Designing an antibody against an SH3b domain-containing protein

The target is an SH3b domain-containing protein from Streptomycetaceae: MAMDEHTDIATDATTDATTDAAADVSEDVAALAGSDDVTRYPIAPGYRVNVRTGPGTKYGIVRTLPYGMKIPVYCQKPGERVTGPYGTSNIWDNIANGQFVADAYVHTGSDGYIAPRCD

The starting antibody Fv, its heavy (H:) and light (L:) chains each numbered sequentially, is: VH: EVQLVQSGAEVKKPGESLKISCKGSGYTFTINRIGWVRQMPGKGLEWMGVIYLENSFTRYSPSFQGQVTISADKSISTAYLQWSSLKASDTAMYYCARIISIRYRKRQRYFMYVWGKGTTVTVSS VL: QSVLTQPPSASGTPGQRVTISCSGSSSNIGDGLVYWYQQLPGTAPKLFIYRDNKRPSGVPDRFSGSKSGTSASLAISGLRSEDEADYYCAAYDYSGSNIVFGTGTKVTVL

Computed backbone of the complex, before any changes:
Amino acid sequence: MAMDEHTDIATDATTDATTDAAADVSEDVAALAGSDDVTRYPIAPGYRVNVRTGPGTKYGIVRTLPYGMKIPVYCQKPGERVTGPYGTSNIWDNIANGQFVADAYVHTGSDGYIAPRCD
Amino acid sequence: EVQLVQSGAEVKKPGESLKISCKGSGYTFTINRIGWVRQMPGKGLEWMGVIYLENSFTRYSPSFQGQVTISADKSISTAYLQWSSLKASDTAMYYCARIISIRYRKRQRYFMYVWGKGTTVTVSS
Amino acid sequence: QSVLTQPPSASGTPGQRVTISCSGSSSNIGDGLVYWYQQLPGTAPKLFIYRDNKRPSGVPDRFSGSKSGTSASLAISGLRSEDEADYYCAAYDYSGSNIVFGTGTKVTVL
């Protein structure tokens, strides 16, 4: 499952700029505003993922996410390198004020930053 | 009509506290994010930060981190900008705006769409 | 430390074309989308161009935007006296993780 969901190179290289740009080019700003939402990403299937107070496993656990939960990613920042089903990464996802999840457990469709940097 | 309604002008002295508001109209059923912008007299626009109304998640511009507090009351679709101790240099026009997210090159990007009319804050002894 | 650079002023006579440049970096304009705001004297900014070159409904078609590399441009063709305003470019900057504005350009109609 992780291998199939981690074919990021083919997805990133061929569809990112073209698909997103093409989808948005003809859309009126009022329609963009009407469909505006908070994008959510699923955690890796079969995992319960810890929510930390900072970008590392030495920070306290706030809670552990239920299986299959979709989470918002408000910003991202570098921290401890973690190996998970989506590879090894030092990216940590901010999912609420003071709450971070290792990106290696979050299916964003990209190995890099997909949300604003926290700092 | 859809709009952001900001609280009225304020005249304050240094050291006083202040909380100004920005309320979405009742016709906007989902306002996800409100951003704040400062404009000092005769100067340009400065982005201050954003708040997500659903859970009060906030992000501040580095220049404003620790200088102001952005907060919200989701139940009345209202965002706030607050100072615990005003300075003369806080004299400015303060705008709020609805922040729209779009996905571009697999990343979220933000822009300001609908703006409030602004709240003038004057801080003088 | 992200700021988008604009000329402080631009001017033209009625009917002329005025172009306003906006210079940024690879972490903002080069990686993302550019927005333009018109601010008439004493009023709030209004979105005039979004996503580099799109106009919201109600914005005259004499306003156009373009982007190349790390720079963007707003053009006003057929300049009119009501176009006299301050114009700001804006973009999202990923290195600073914030919206950044241009320094602003005052357009004067002579």

Every structure and binding outcome here is a computed prediction, not a measurement.

Does the design with H:Y110L and H:Y113E hold on to the target more tightly than the starting antibody?

Result: Seemingly not; its predicted grip loosens greatly. In the starting CDR-H3, H:Y110 rests on target P116, and H:Y113 covers target V29 and A33. The variant cannot be placed reliably. Shrinking one ring and swapping the other for a charge probably suits these nonpolar patches poorly, though either replacement could be responsible.

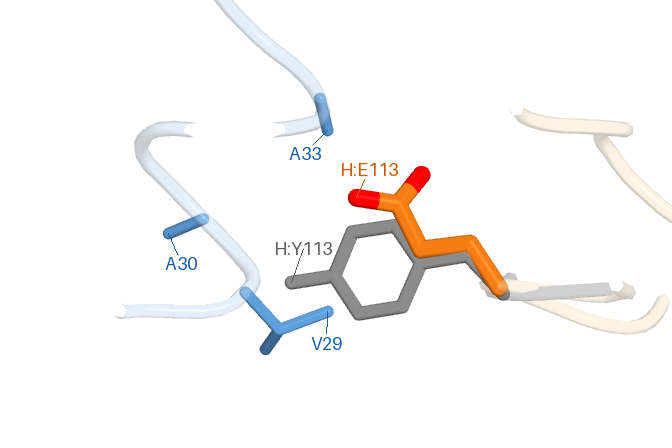
H:Y113E near target V29, A30 and A33, laid onto the earlier pose, with the old side chain gray, the new one orange and the target blue. Dashes in these pictures mark polar contacts in a single prediction; only those that persist from model to model count as bonds in the text.

Is binding increased, decreased or unchanged by H:R33Y with L:S97L?

Result: Decreased sharply, by prediction. H:R33 in CDR-H1 forms a salt bridge with target D36 and a hydrogen bond to the D37 backbone. L:S97 in CDR-L3 touches target P116 and bonds to the R117 backbone. No dependable pose emerges, perhaps because tyrosine lacks the charge and leucine the hydroxyl.

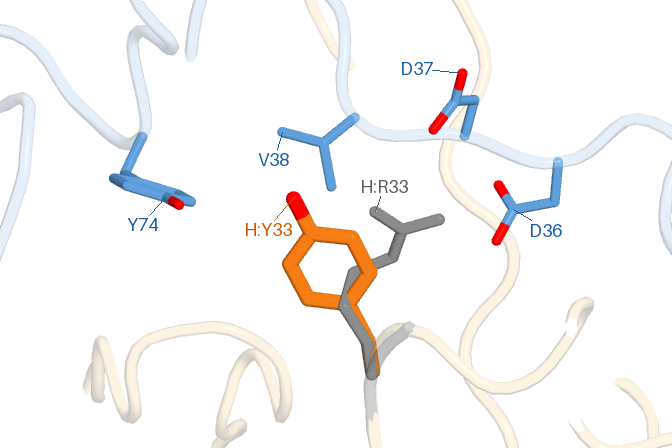
H:R33Y laid onto the earlier pose, beside target D36, D37, V38 and Y74.

Does H:F29S give better affinity than the template, meaning the best design so far?

Result: Yes, better predicted affinity. Neither residue at this CDR-H1 position keeps a steady hold on the target, so contacts do not explain the gain. H:F29S joins the template.

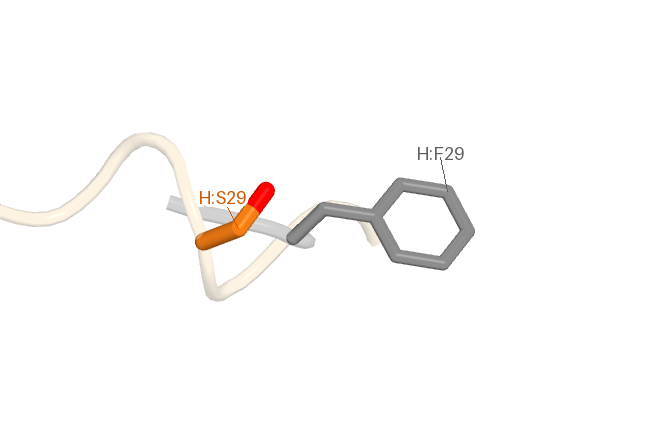
H:F29S, with no target residue close enough to draw.

Would dropping H:S101I with H:F111I from the panel mean missing a better binder?

Result: No; predicted binding declines steeply. Both sit in CDR-H3. H:I101 keeps the backbone hydrogen bond to target D36, but where H:F111 lay against target V29, isoleucine only grazes L32. Contacts also rearrange around CDR-H2. Losing the ring's reach is a plausible cause, although the pair is not separated.

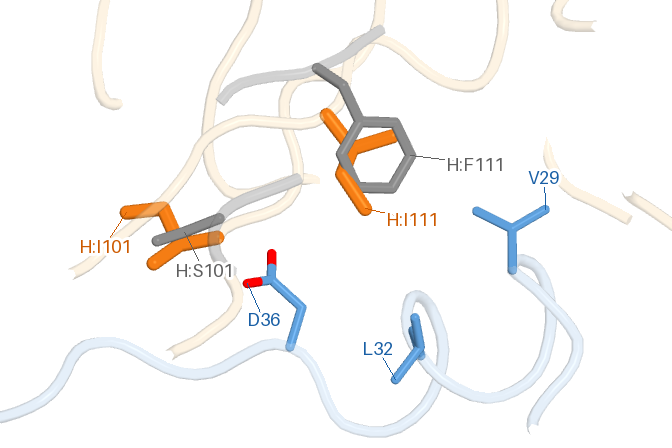
H:S101I and H:F111I with target V29, L32 and D36.

Is the design with H:S101R and H:K106H expected to keep, gain or lose binding?

Result: Likely to lose a great deal. H:R101 retains the bond to target D36 and adds hydrogen bonds to T39 and the D37 backbone, while H:Q108 loses its own bond to T39. Position H:106 only skims the target with either residue. Extra hydrogen bonds evidently guarantee nothing, and the size of the loss is unexplained.

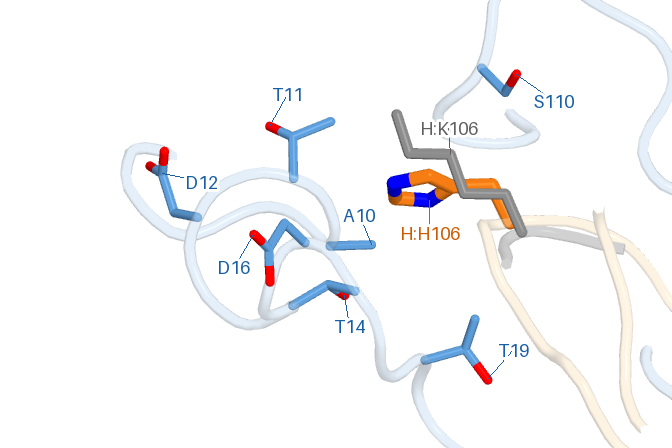
H:K106H among target residues including D12, D16 and S110.

Does the H:Q108R design grip the target more tightly?

Result: Seemingly not; its modelled grip is far looser. H:Q108 bonds to target T39 and pairs backbone to backbone with I114. Arginine trades these for a bond to the target V73 backbone. The pose moves, and H:R98 lets go of target A33. The longer side chain may not fit this template without disturbing other anchors.

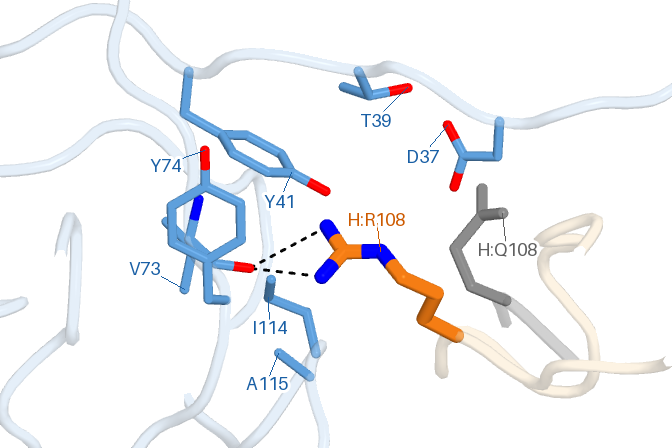
H:Q108R with target T39, V73, Y74 and I114.

How should the effect of H:R103M with H:R105Y be classified?

Result: Essentially unchanged, as computed. In this template, H:R103 only brushes target D20, Y41 and T108, and methionine likewise brushes T39 and Y41. Position H:105 has no steady contact either way. These CDR-H3 charges appear dispensable here, and the template stays as it is.

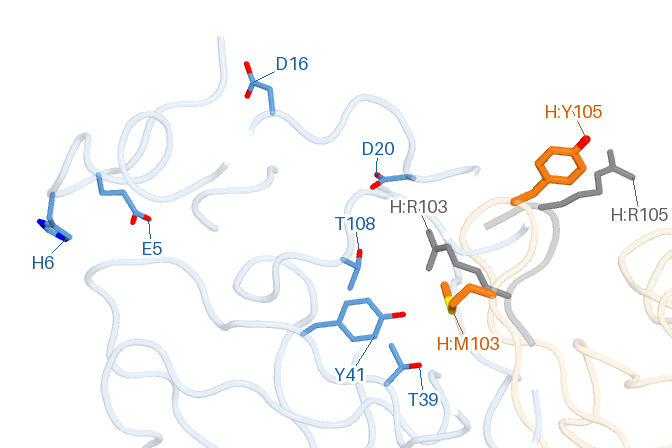
H:R103M and H:R105Y near target E5, D20, T39 and Y41.

Do H:N32Y and H:R59Q give better affinity than the template has?

Result: Yes, better affinity is predicted. H:N32 hydrogen-bonds to target D36 and touches D37, whereas tyrosine lies across D36, D37 and V38. In CDR-H2, glutamine preserves the bond that H:R59 made to the target R117 backbone. The pose shifts, and H:R33 gains a bond to the D37 backbone. Broader packing may help, as may removing a positive charge near target R117. Both replacements carry forward, and neither can claim sole credit.

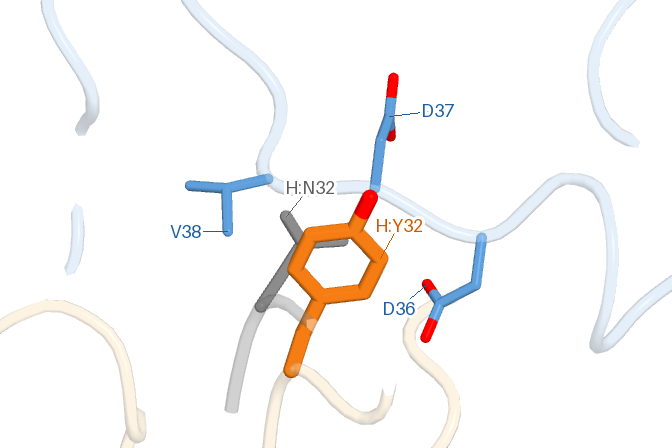
H:N32Y beside target D36, D37 and V38.

Would leaving out H:Q108R with L:N53F mean missing a better binder?

Result: Yes, keep it; it is predicted to bind better. In a shifted pose, H:R108 now retains glutamine's backbone pairing with target I114, bonds to the backbones of V73 and Y74, and rests against A115 and P116. In CDR-L2, L:N53 had no steady contact, and phenylalanine just reaches target D4.

Both replacements enter the template. Arginine fared badly here earlier, so it may pay off only when the I114 pairing survives. Whether L:N53F or the updated template makes the difference is unresolved.

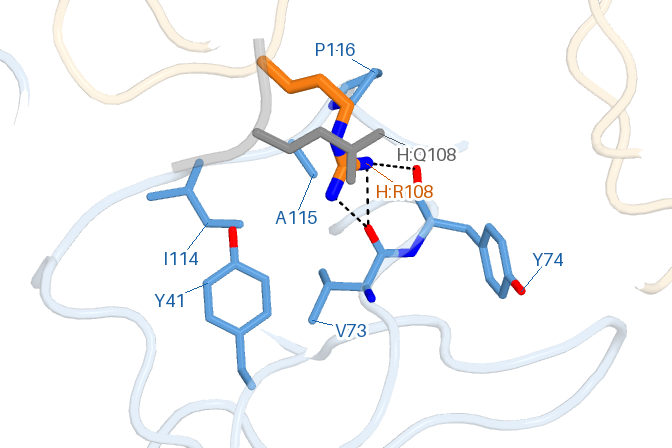
H:Q108R with target V73, Y74, I114, A115 and P116.

Should we expect L:Y92W to keep, gain or lose binding?

Result: Likely to keep it. The pose adjusts, but either CDR-L3 ring sits against target P116. Aromatic faces suit proline, and the larger one seems to add nothing. The template keeps tyrosine.

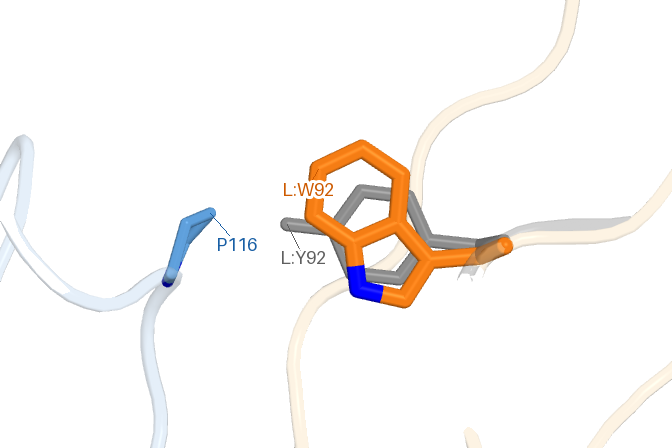
L:Y92W at target P116, with the old binder laid onto the new pose.

Does L:Y92W with L:G96L hold the target more tightly?

Result: Seemingly not; the predicted grip weakens drastically. Tryptophan still meets target P116, and L:96 makes no lasting contact as glycine or leucine. The pose shifts, but these contacts do not account for the drop.

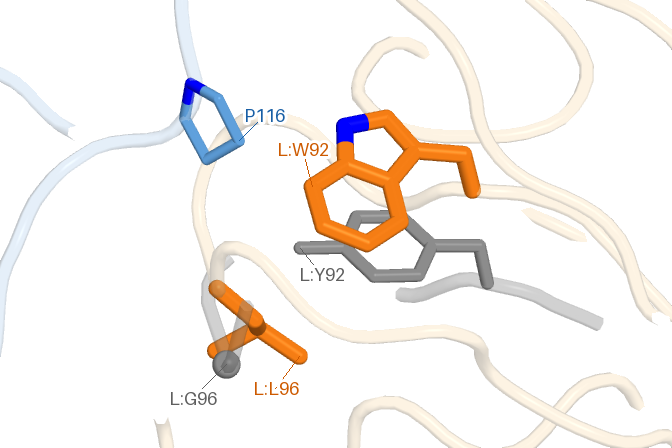
L:Y92W and L:G96L with target P116.

Do L:D52N and L:Y92W increase binding, decrease it or leave it unchanged?

Result: Decreased, in the prediction. Position L:92 stays on target P116. In CDR-L2, asparagine gives up the faint touch of L:D52 on target M3, and H:R108 loses its bond to the target Y74 backbone. Since L:Y92W alone is neutral, L:D52N or the combination is the likely cause.

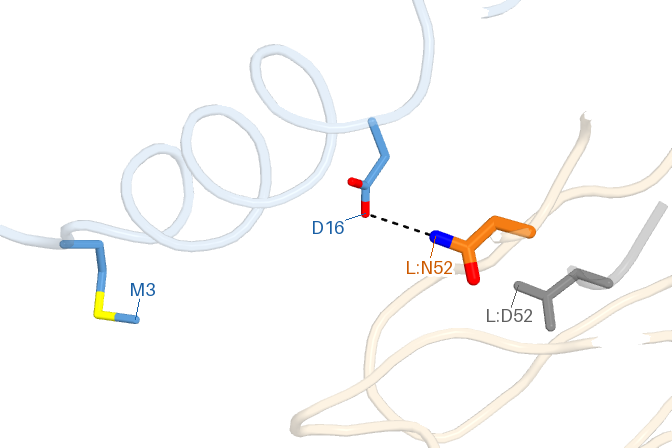
L:D52N near target M3 and D16.

Do H:Q59F and H:R107Y improve on the template's affinity?

Result: No, far poorer predicted affinity. H:Q59 bonds to the target R117 backbone, while H:R107 lightly touches target Y113 and I114. The variant has no trustworthy pose. Phenylalanine lacks the side-chain donor that arginine and glutamine both offer at H:59, which may matter, but H:R107Y could contribute too.

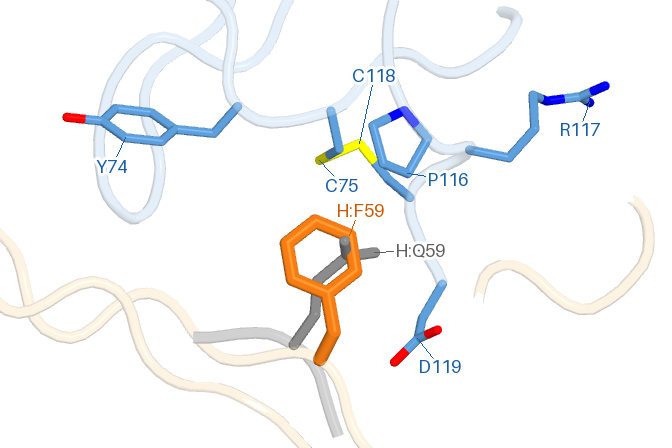
H:Q59F near target Y74, C75, P116 and R117.

Would skipping L:G96L on its own mean missing a better binder?

Result: No, it is predicted to bind about the same, and is not adopted. Neither residue holds the target, though the pose moves and H:N55 gains a backbone bond to target N97. L:G96L and L:Y92W are thus each tolerated alone but costly together, perhaps because two enlarged residues crowd CDR-L3.

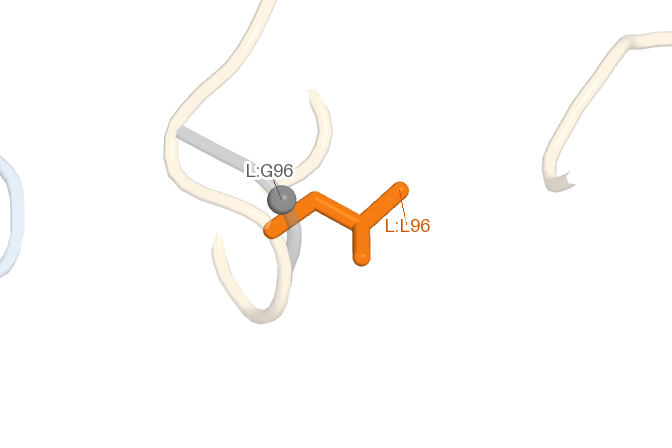
L:G96L, with no target residue within drawing range.

Is H:Y52L with L:D52W expected to keep, gain or lose binding?

Result: Likely to lose heavily. H:Y52 in CDR-H2 nestles against target V38 and Y74, while L:D52 scarcely reaches target M3. The variant finds no convincing pose. Leucine may cover that patch poorly, but both designs that replace L:D52 fare worse, so the blame could be shared.

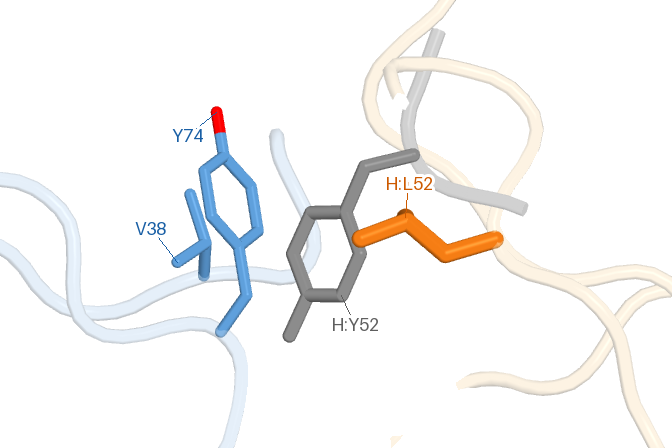
H:Y52L beside target V38 and Y74.

Does the H:Y32R design hold on more tightly?

Result: Seemingly not; its computed grip loosens. Tyrosine spans target D36, D37 and V38, whereas arginine forms a salt bridge with D36 and touches V38. As the pose shifts, H:R103 gains contacts, but H:R33 loses the target D37 backbone, H:Y52 leaves V38, and H:E54 loses its salt bridge to R40. The new charge pair apparently cannot repay those losses.

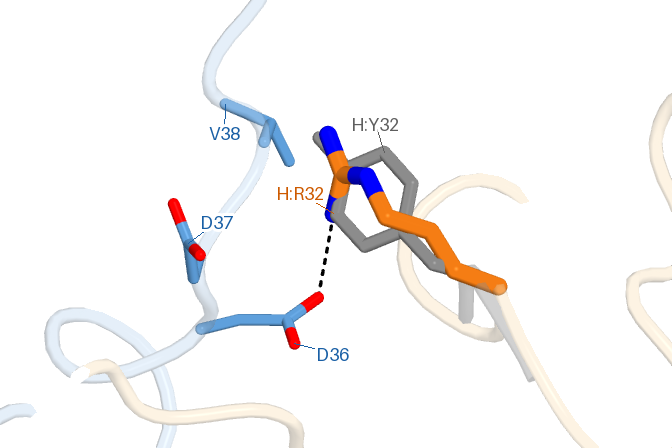
H:Y32R with target D36, D37 and V38.

The best design overall carries H:F29S, H:N32Y, H:R59Q, H:Q108R and L:N53F. Its modelled interface is confident, and it is predicted to bind far better than the start.

Its sequence is: VH: EVQLVQSGAEVKKPGESLKISCKGSGYTSTIYRIGWVRQMPGKGLEWMGVIYLENSFTQYSPSFQGQVTISADKSISTAYLQWSSLKASDTAMYYCARIISIRYRKRRRYFMYVWGKGTTVTVSS VL: QSVLTQPPSASGTPGQRVTISCSGSSSNIGDGLVYWYQQLPGTAPKLFIYRDFKRPSGVPDRFSGSKSGTSASLAISGLRSEDEADYYCAAYDYSGSNIVFGTGTKVTVL

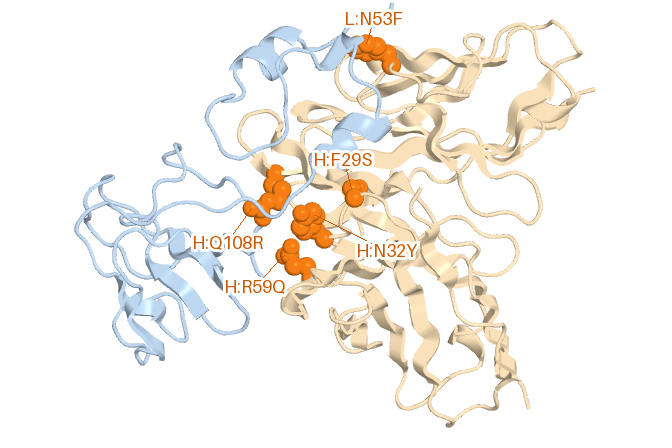
The final complex, with the target pale blue, the binder pale orange and the changed side chains as orange spheres.

What does this target want? The predictions favor aromatic cover on its nonpolar patches: H:F111 and H:Y113 around target V29, L32 and A33; H:Y52 and H:F57 around target Y74; and H:Y110 and L:Y92 on target P116. Along target D36 to V38, they favor a broad ring at H:32 beside the positive charge of H:R33, with H:E54 pairing with target R40 nearby.

The target's backbone is best met by hydrogen-bonding side chains: H:Q59 and L:S97 at R117, and H:R108 at V73 and Y74, provided its pairing with I114 holds. Serine is preferred to phenylalanine at H:29, for reasons the contacts leave open.

The predictions argue against shrinking the interface rings, enlarging H:S101 or replacing L:D52, although those changes were all made in pairs. They also disfavor arginine at H:32 and added bulk at L:92 and L:96 together. A replacement that helps, hurts or does nothing in one setting may behave differently in another.